# Side-chain swaps at a nanobody interface with UPF0342 protein AKG39_02300

The starting design is a 116-residue nanobody that lies against the helices of its target, the UPF0342 protein AKG39_02300 from Bacillota, using all three CDR loops and part of its framework.

Target sequence: MNVYDEANNLAKALKESSEYKNFLEAKVKLEKDAEKYEMAKDYMRKQMEVQSMQMMGQELTEEQISSYNTLANTIMGIPEIAEFFQTQMYFSVIFQDITDIIAKAVDLDMGLFDENGEVCGS

Starting nanobody: QVQLVESGGGLVRTGGSLRLSCAASGSFVSIEYVKWYRQAPGLQREWIATIVNDEFTRYASSVEGRFTGSRENEETVYLYLNNLEPEDTAVYYCEVKLGPLGRSYWGQGTQVTVSS

Modelled complex:
């Protein structure tokens, strides 16, 4: 069994999945409207900023959370943008699940225990 | 701060059923998706289910057809465990992705024990 051949087979299965096709279709539809596409990219940049703050141990203030939720509600009210992010999430979740399947198969414990060997939520 | 509560575990005989729940509390967040995992003593954690909404649920082959996930509301997700077997004995954990923050939280786990 060749690990790289199997990885290529997995990539082919992902590319042929309805989740990937739905994501690609939603992305193409969104990209045809420059204004909406820029709004979606601006929202993605904000998500990355929040994620970066959380990785550095910073917590959002209540005002920042409220402001972000208002932006999110506005953005998700635009069908093409909502569809793009929903299909992106569906496809992303499949990657996460595949990673967990692989980690279990090779006895890697990814993300269940904290640095002290305790179950999450310590 | 966000709090995550798992419940519904217990002792059941082979062939029995349980309903696990995963509930998040916090006035500014809602569940985007829940993933369920289990870990038997001495074994690695196993992904078993992902529940996003009524149209998107995914299951590991070991539980497909027996376990069913559903969303109760924006804060609570259920996992129905049917036709339980001794091999299903484990601590069950939920991982919850909350709101627009893109952050995941883990519960402390709920014990499921299936006797012969």
């Amino acid at each position: 069994m060749n690990v790289y051949d199997e990885a290529n087979n997995l990539a082919k299965a992902l590319k042929e999945s309805s989740e990937y096709k739905n994501f690609l279709e939603a992305k193409v539809k969104l990209e045809k409207d420059a204004e909406k596409y820029e709004m979606a990219k601006d929202y993605m940049r904000k998500q990355m900023e929040v994620q970066s703050m959380q990785m550095m141990g910073q917590e959002l203030t209540e005002e920042q959370i409220s402001s972000y939720n208002t932006l999110a509600n506005t953005i998700m009210g635009i069908p093409e943008i909502a569809e793009f992010f929903q299909t992106q999430m569906y496809f992303s979740v499949i990657f996460q699940d595949i990673t967990d399947i692989i980690a279990k198969a090779v006895d890697l414990d990814m993300g269940l225990f904290d640095e002290n060997g305790e179950v999450c939520g310590s | 701060q966000v709090q995550l509560v798992e419940s519904g575990g217990g002792l059941v005989r082979t062939g029995g059923s349980l309903r696990l729940s995963c509930a998040a509390s916090g006035s500014f967040v809602s569940i985007e998706y829940v993933k369920w995992y289990r870990q038997a003593p001495g074994l690695q954690r196993e992904w078993i289910a992902t529940i996003v909404n009524d149209e998107f649920t995914r299951y590991a082959s070991s539980v497909e057809g027996r376990f069913t996930g559903s969303r109760e509301n924006e804060e609570t997700v259920y996992l129905y465990l049917n036709n339980l077997e001794p091999e299903d004995t484990a601590v069950y954990y939920c991982e919850v992705k909350l709101g627009p923050l893109g952050r995941s939280y883990w519960g402390q786990g709920t014990q499921v024990t299936v006797s012969s």

Residues are numbered sequentially along each chain, not by an antibody scheme. Binder Y33 and K35 in CDR1, much of CDR2, and framework residues including Y37 and W47 follow the target's helical stretch from M89 to K104. CDR3 and binder F28 reach a second patch, between target Q54 and A72. All structures and effects described here come from computational prediction, not measurement.

## The three CDR loops

For Y33L, in CDR1, the model expects binding to fall sharply. The tyrosine rests against target M89 and V93 and hydrogen-bonds to Q96, whereas the leucine mutant cannot be placed reliably. Leucine is shorter and has neither ring nor hydroxyl, so it probably fills neither role.

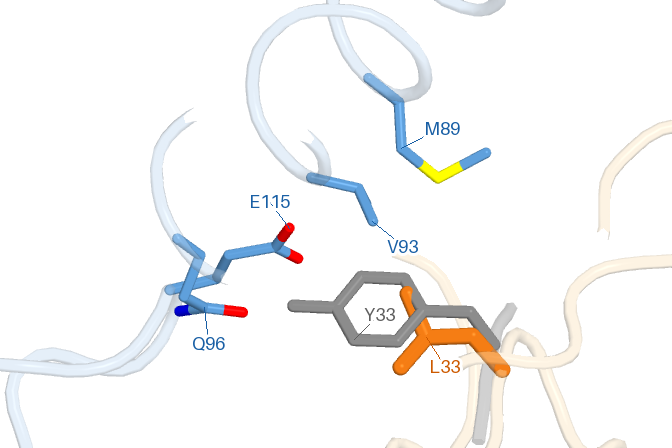
Y33L near target M89, V93, Q96 and E115, with the old side chain gray, the new one orange and target residues blue. The close-ups each come from a single predicted structure, whose polar contacts are dashed; the discussion ignores those that don't recur across predictions.

L101K, in CDR3, is a large predicted loss for binding. The leucine contacts target L60 and Y68, and with lysine no dependable complex emerges. A charged amine is likely a poor match for these largely hydrophobic neighbours.

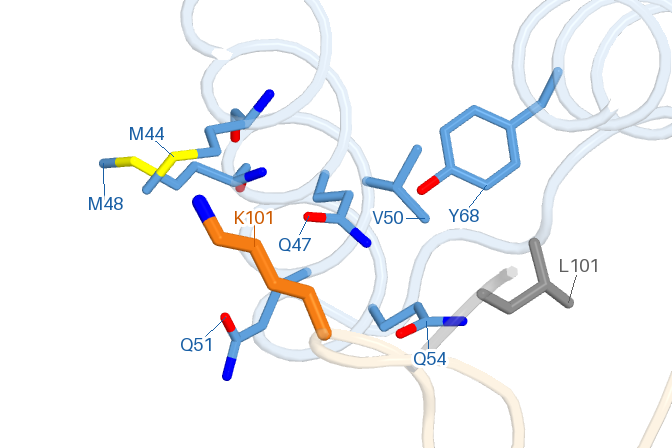
L101K laid onto the earlier pose, with target residues including Q47, V50, Q54 and Y68.

With F56P, in CDR2, modelled binding deteriorates severely from the starting design. The phenylalanine covers target Y90, V93 and I94, while the proline mutant's position is uncertain. Proline cannot span that hydrophobic surface and may also distort the loop, and the starting design is again retained.

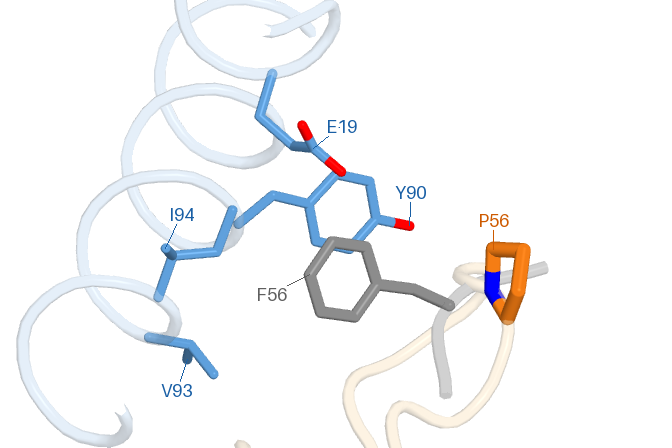
F56P laid onto the earlier pose, beside target E19, Y90, V93 and I94.

## CDR3 and the second patch

In the G99F mutant, predicted recognition of the target is better. Glycine makes no persistent contact, whereas phenylalanine lies against target A72 and M76. Covering these nonpolar side chains plausibly outweighs the contact that binder F28 loses with target I65. The swap is kept, and this mutant becomes the best design so far.

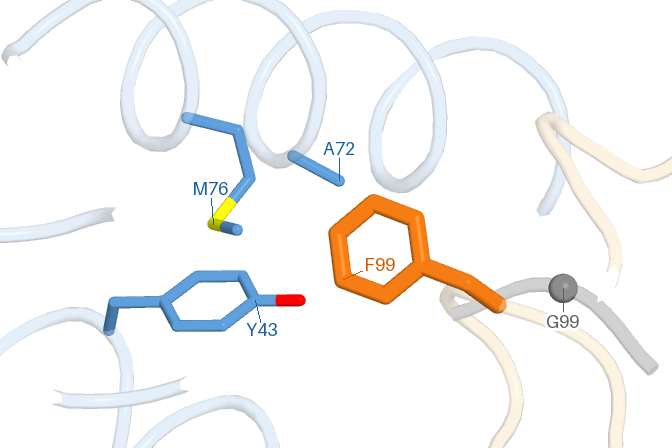
G99F with target Y43, A72 and M76.

Adding G102L to that design improves computed binding. This glycine also lacks a steady partner, and the leucine reaches target Q47 and Q51, perhaps using the methylene groups that glutamine offers despite its polar tip. Elsewhere, binder S27 gains a hydrogen bond to target E62, binder F28 gains contact with target S66 and N69, and binder L101 leaves target Y68. The benefit may therefore extend beyond the new side chain. G99F/G102L is carried forward as the best design so far.

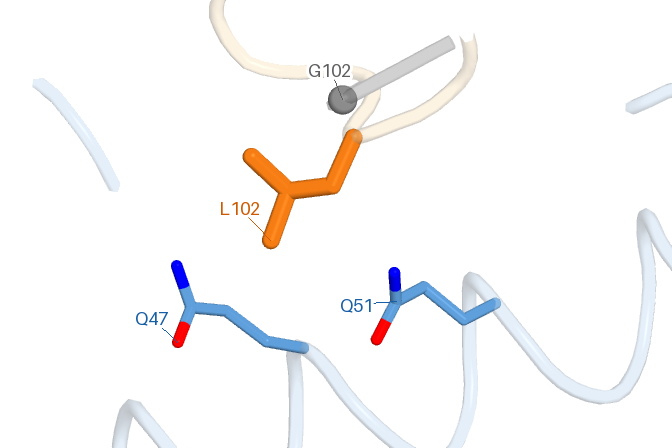
G102L with target Q47 and Q51.

## CDR1 and CDR2 along the helices

With V29T, in CDR1, the binder is expected to bind less tightly than G99F/G102L. Valine only grazes target I65, while threonine hydrogen-bonds to target N73, and binder F99 and L102 pick up contacts too. However, binder S27 loses its bond to target E62, and binder F28 its packing against target S66 and N69. The new contacts apparently do not repay that rearrangement.

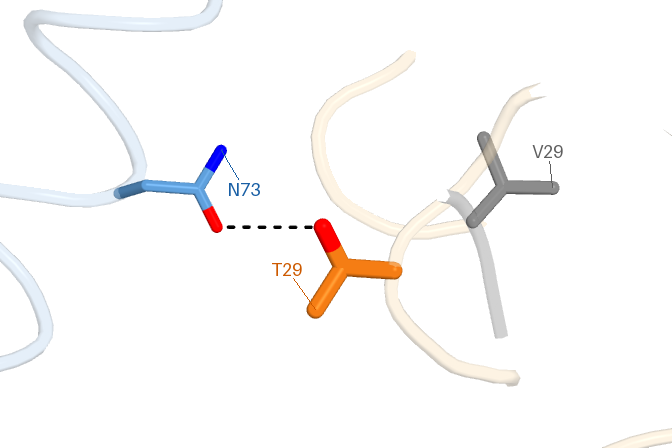
V29T beside target N73, with the earlier binder laid onto the new pose.

For S27G, also in CDR1, the model expects binding to drop steeply. Serine touches and hydrogen-bonds to target E62, whereas glycine merely brushes target I65 and N69. Neighbouring binder F28 again loses packing against target S66 and N69. Removing the hydroxyl while freeing the backbone probably loosens this part of the loop.

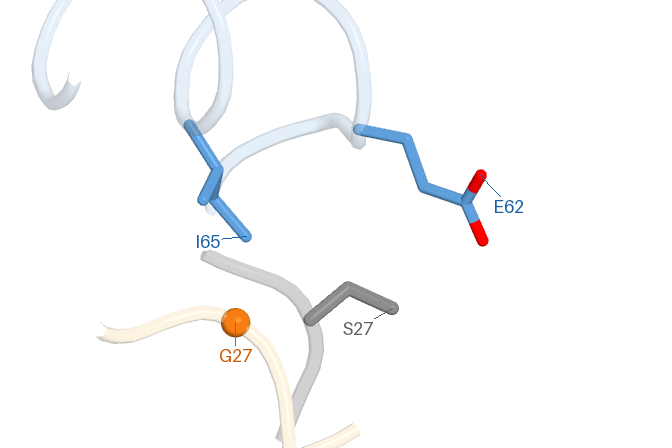
S27G with target E62 and I65.

K35N, at the end of CDR1, is a major loss for predicted binding. Lysine hydrogen-bonds to target Q96 and forms a salt bridge with D97, but the mutant has no reliable placement. Asparagine is neutral and much shorter, which suggests that charge, reach or both matter beside this acidic residue.

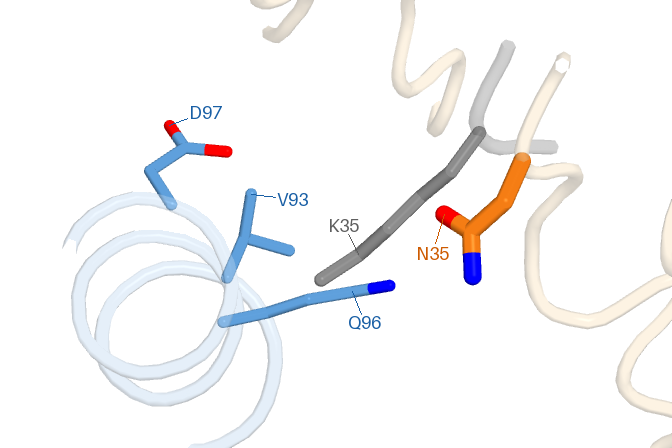
K35N with target V93, Q96 and D97.

On swapping in F56Y, modelled binding deteriorates greatly against the best design so far. The CDR2 phenylalanine contacts target E19, Y90, V93 and I94. Tyrosine keeps the first two and adds a hydrogen bond to E19, but gives up V93 and I94. The hydroxyl may draw the ring off the hydrophobic surface, which, as with proline, points to nonpolar coverage as this position's role.

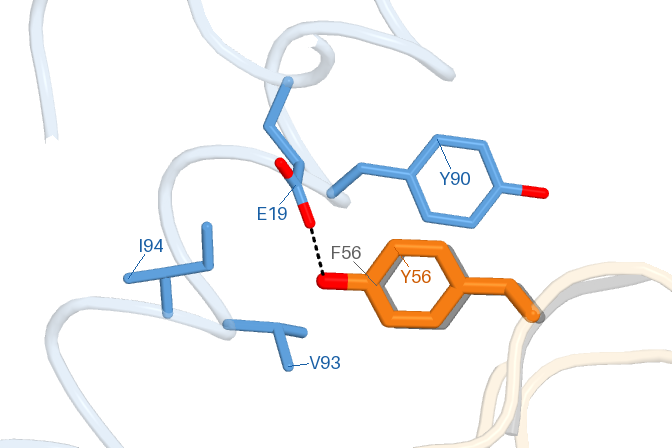
F56Y with target E19, Y90, V93 and I94.

In the Y33F mutant, computed recognition of the target is poorer. This CDR1 ring still meets target V93, but the hydrogen bond to Q96 and the contact with M89 disappear. The nanobody also shifts, gaining contacts through its V29, P100 and L101 and losing some through F28 and E32. The hydroxyl seems to help set the pose, consistent with leucine also faring poorly here.

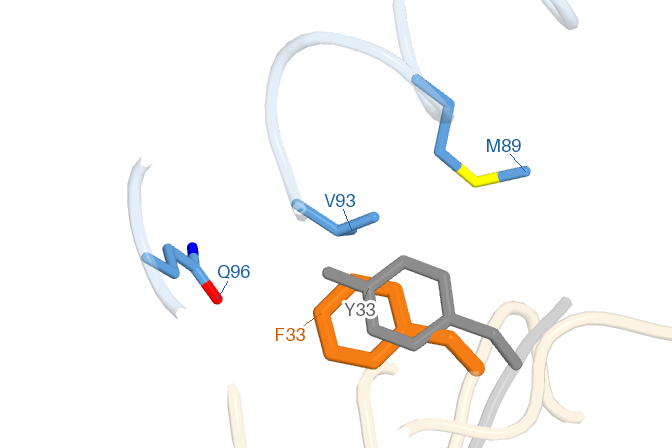
Y33F with target M89, V93 and Q96.

## Polar side chains of CDR3 and CDR2

The predicted consequence of R103S, in CDR3, is that binding worsens. Arginine lies along target Q54 and forms a salt bridge with E59, whereas the short, neutral serine holds no lasting contact. Binder V29 and Q44 gain interactions, while S27 and F28 lose some. The missing charge pair is a likely cause, though the CDR1 changes may contribute.

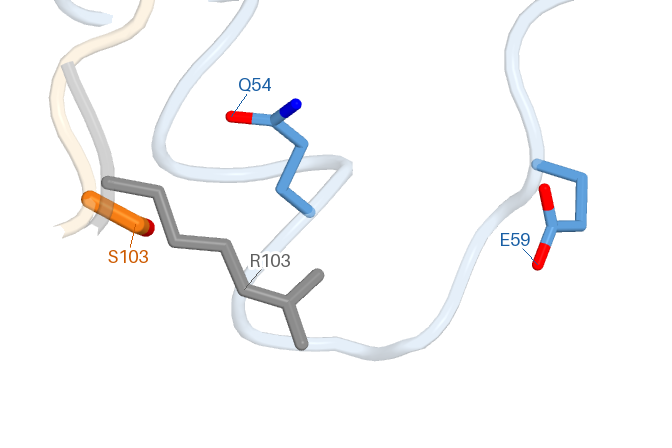
R103S with target Q54 and E59.

With N53V, in CDR2, the binder is expected to bind far less tightly. Asparagine hydrogen-bonds to target Y90, which valine, having no polar side-chain group, only skims. Binder S27 also loses its bond to target E62, and binder F28 part of its packing. A polar partner for target Y90 appears to help seat the nanobody as a whole.

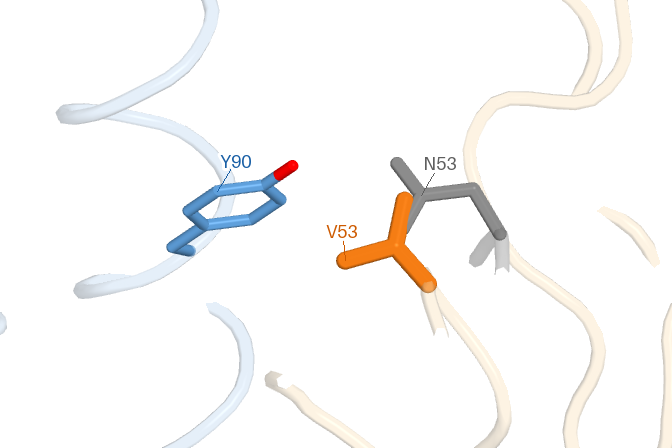
N53V with target Y90.

For T50I, also in CDR2, the model expects binding to fall a long way. Threonine touches target V93 and hydrogen-bonds to D97, and the isoleucine mutant yields no trustworthy arrangement. The swap removes a hydroxyl and adds nonpolar bulk, which may crowd the site where binder K35 and W47 engage the same aspartate.

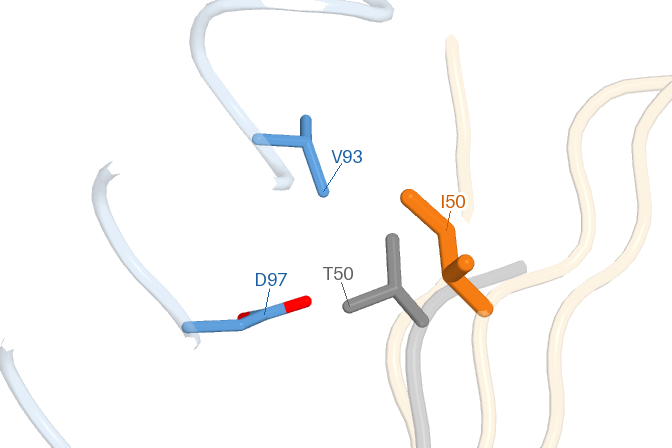
T50I with target V93 and D97.

## CDR1 and CDR3 around target N69

F28I, in CDR1, is a predicted loss for binding. Phenylalanine spreads over target I65, S66 and N69, and its backbone hydrogen-bonds to N69. Isoleucine retains only the packing against N69, and the bond from binder S27 to target E62 goes as well. Hydrophobicity alone seems insufficient without the ring's broad face.

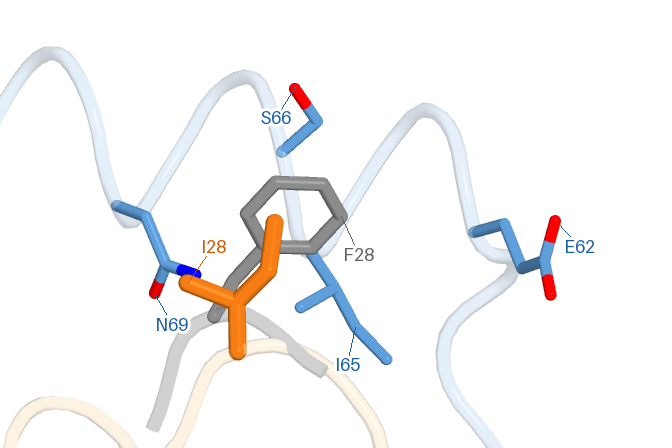
F28I with target E62, I65, S66 and N69.

With P100T, in CDR3, modelled binding deteriorates sharply against the best design so far. Proline nestles against target Y68, N69 and A72, with a backbone hydrogen bond to Y68, whereas threonine touches only N69. Binder L101 gains target I65, binder L102 trades target Q51 for V50, and CDR1 loses contacts with target E62 and S66. The rigid proline probably holds CDR3 in a shape that fits this helix.

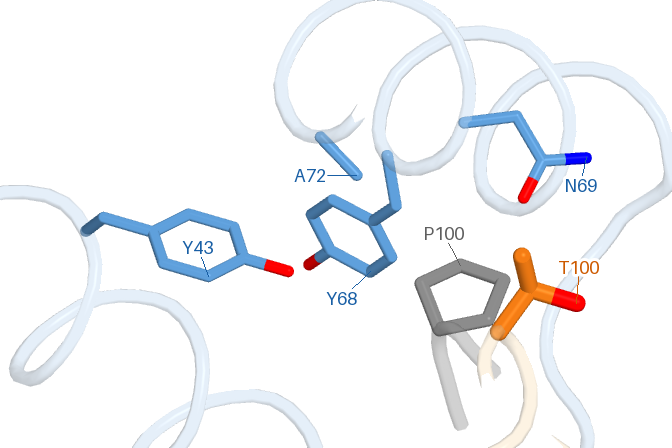
P100T with target Y43, Y68, N69 and A72.

In the F28G mutant, predicted recognition of the target is weaker. The backbone hydrogen bond to target N69 survives, but the packing against I65, S66 and N69 vanishes, along with the bond from binder S27 to target E62. Together with F28I, this suggests that the aromatic ring both covers the helix and steadies the adjacent serine.

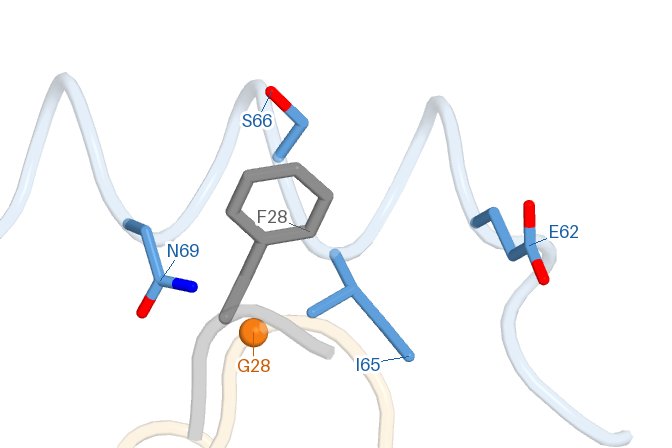
F28G with target E62, I65, S66 and N69.

## The interface as a whole

The best design overall is G99F/G102L, with no other swap retained. It is predicted to bind far better than the starting design, and its modelled interface carries moderate confidence.

Final nanobody: QVQLVESGGGLVRTGGSLRLSCAASGSFVSIEYVKWYRQAPGLQREWIATIVNDEFTRYASSVEGRFTGSRENEETVYLYLNNLEPEDTAVYYCEVKLFPLLRSYWGQGTQVTVSS

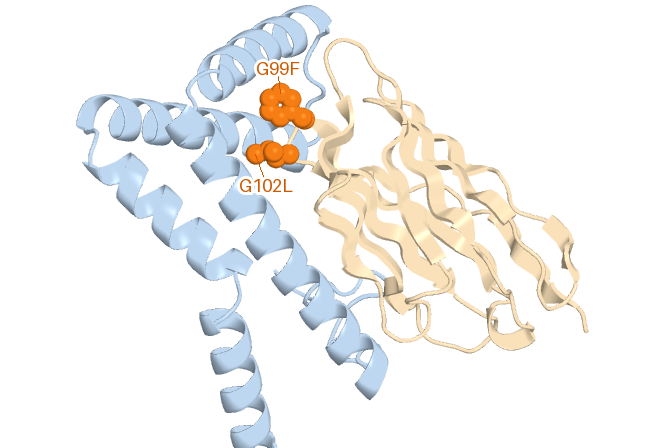
The final complex, with the target pale blue, the binder pale orange and the G99F and G102L side chains as orange spheres.

On the second patch, the predictions favor hydrophobic side chains in place of two CDR3 glycines: binder F99 against target A72 and M76, and binder L102 against target Q47 and Q51. Around them, they favor the binder's rigid P100, aromatic F28, hydrogen-bonding S27 and long, positive R103, the last two facing target glutamates.

Along the helix bearing target M89 to D97, they favor a close match of polar and nonpolar groups. Target Q96 and D97 are best served by the binder's Y33 ring and hydroxyl, positive K35 and small, polar T50. Target Y90 pairs with the amide of binder N53, and the surface formed by target Y90, V93 and I94 suits the plain aromatic ring of binder F56.

The predictions disfavor a lysine at binder position 101, the loss of these rings, and the removal of groups that form salt bridges or hydrogen bonds. They also disfavor gaining a hydrogen bond at the expense of existing packing, as in V29T and F56Y.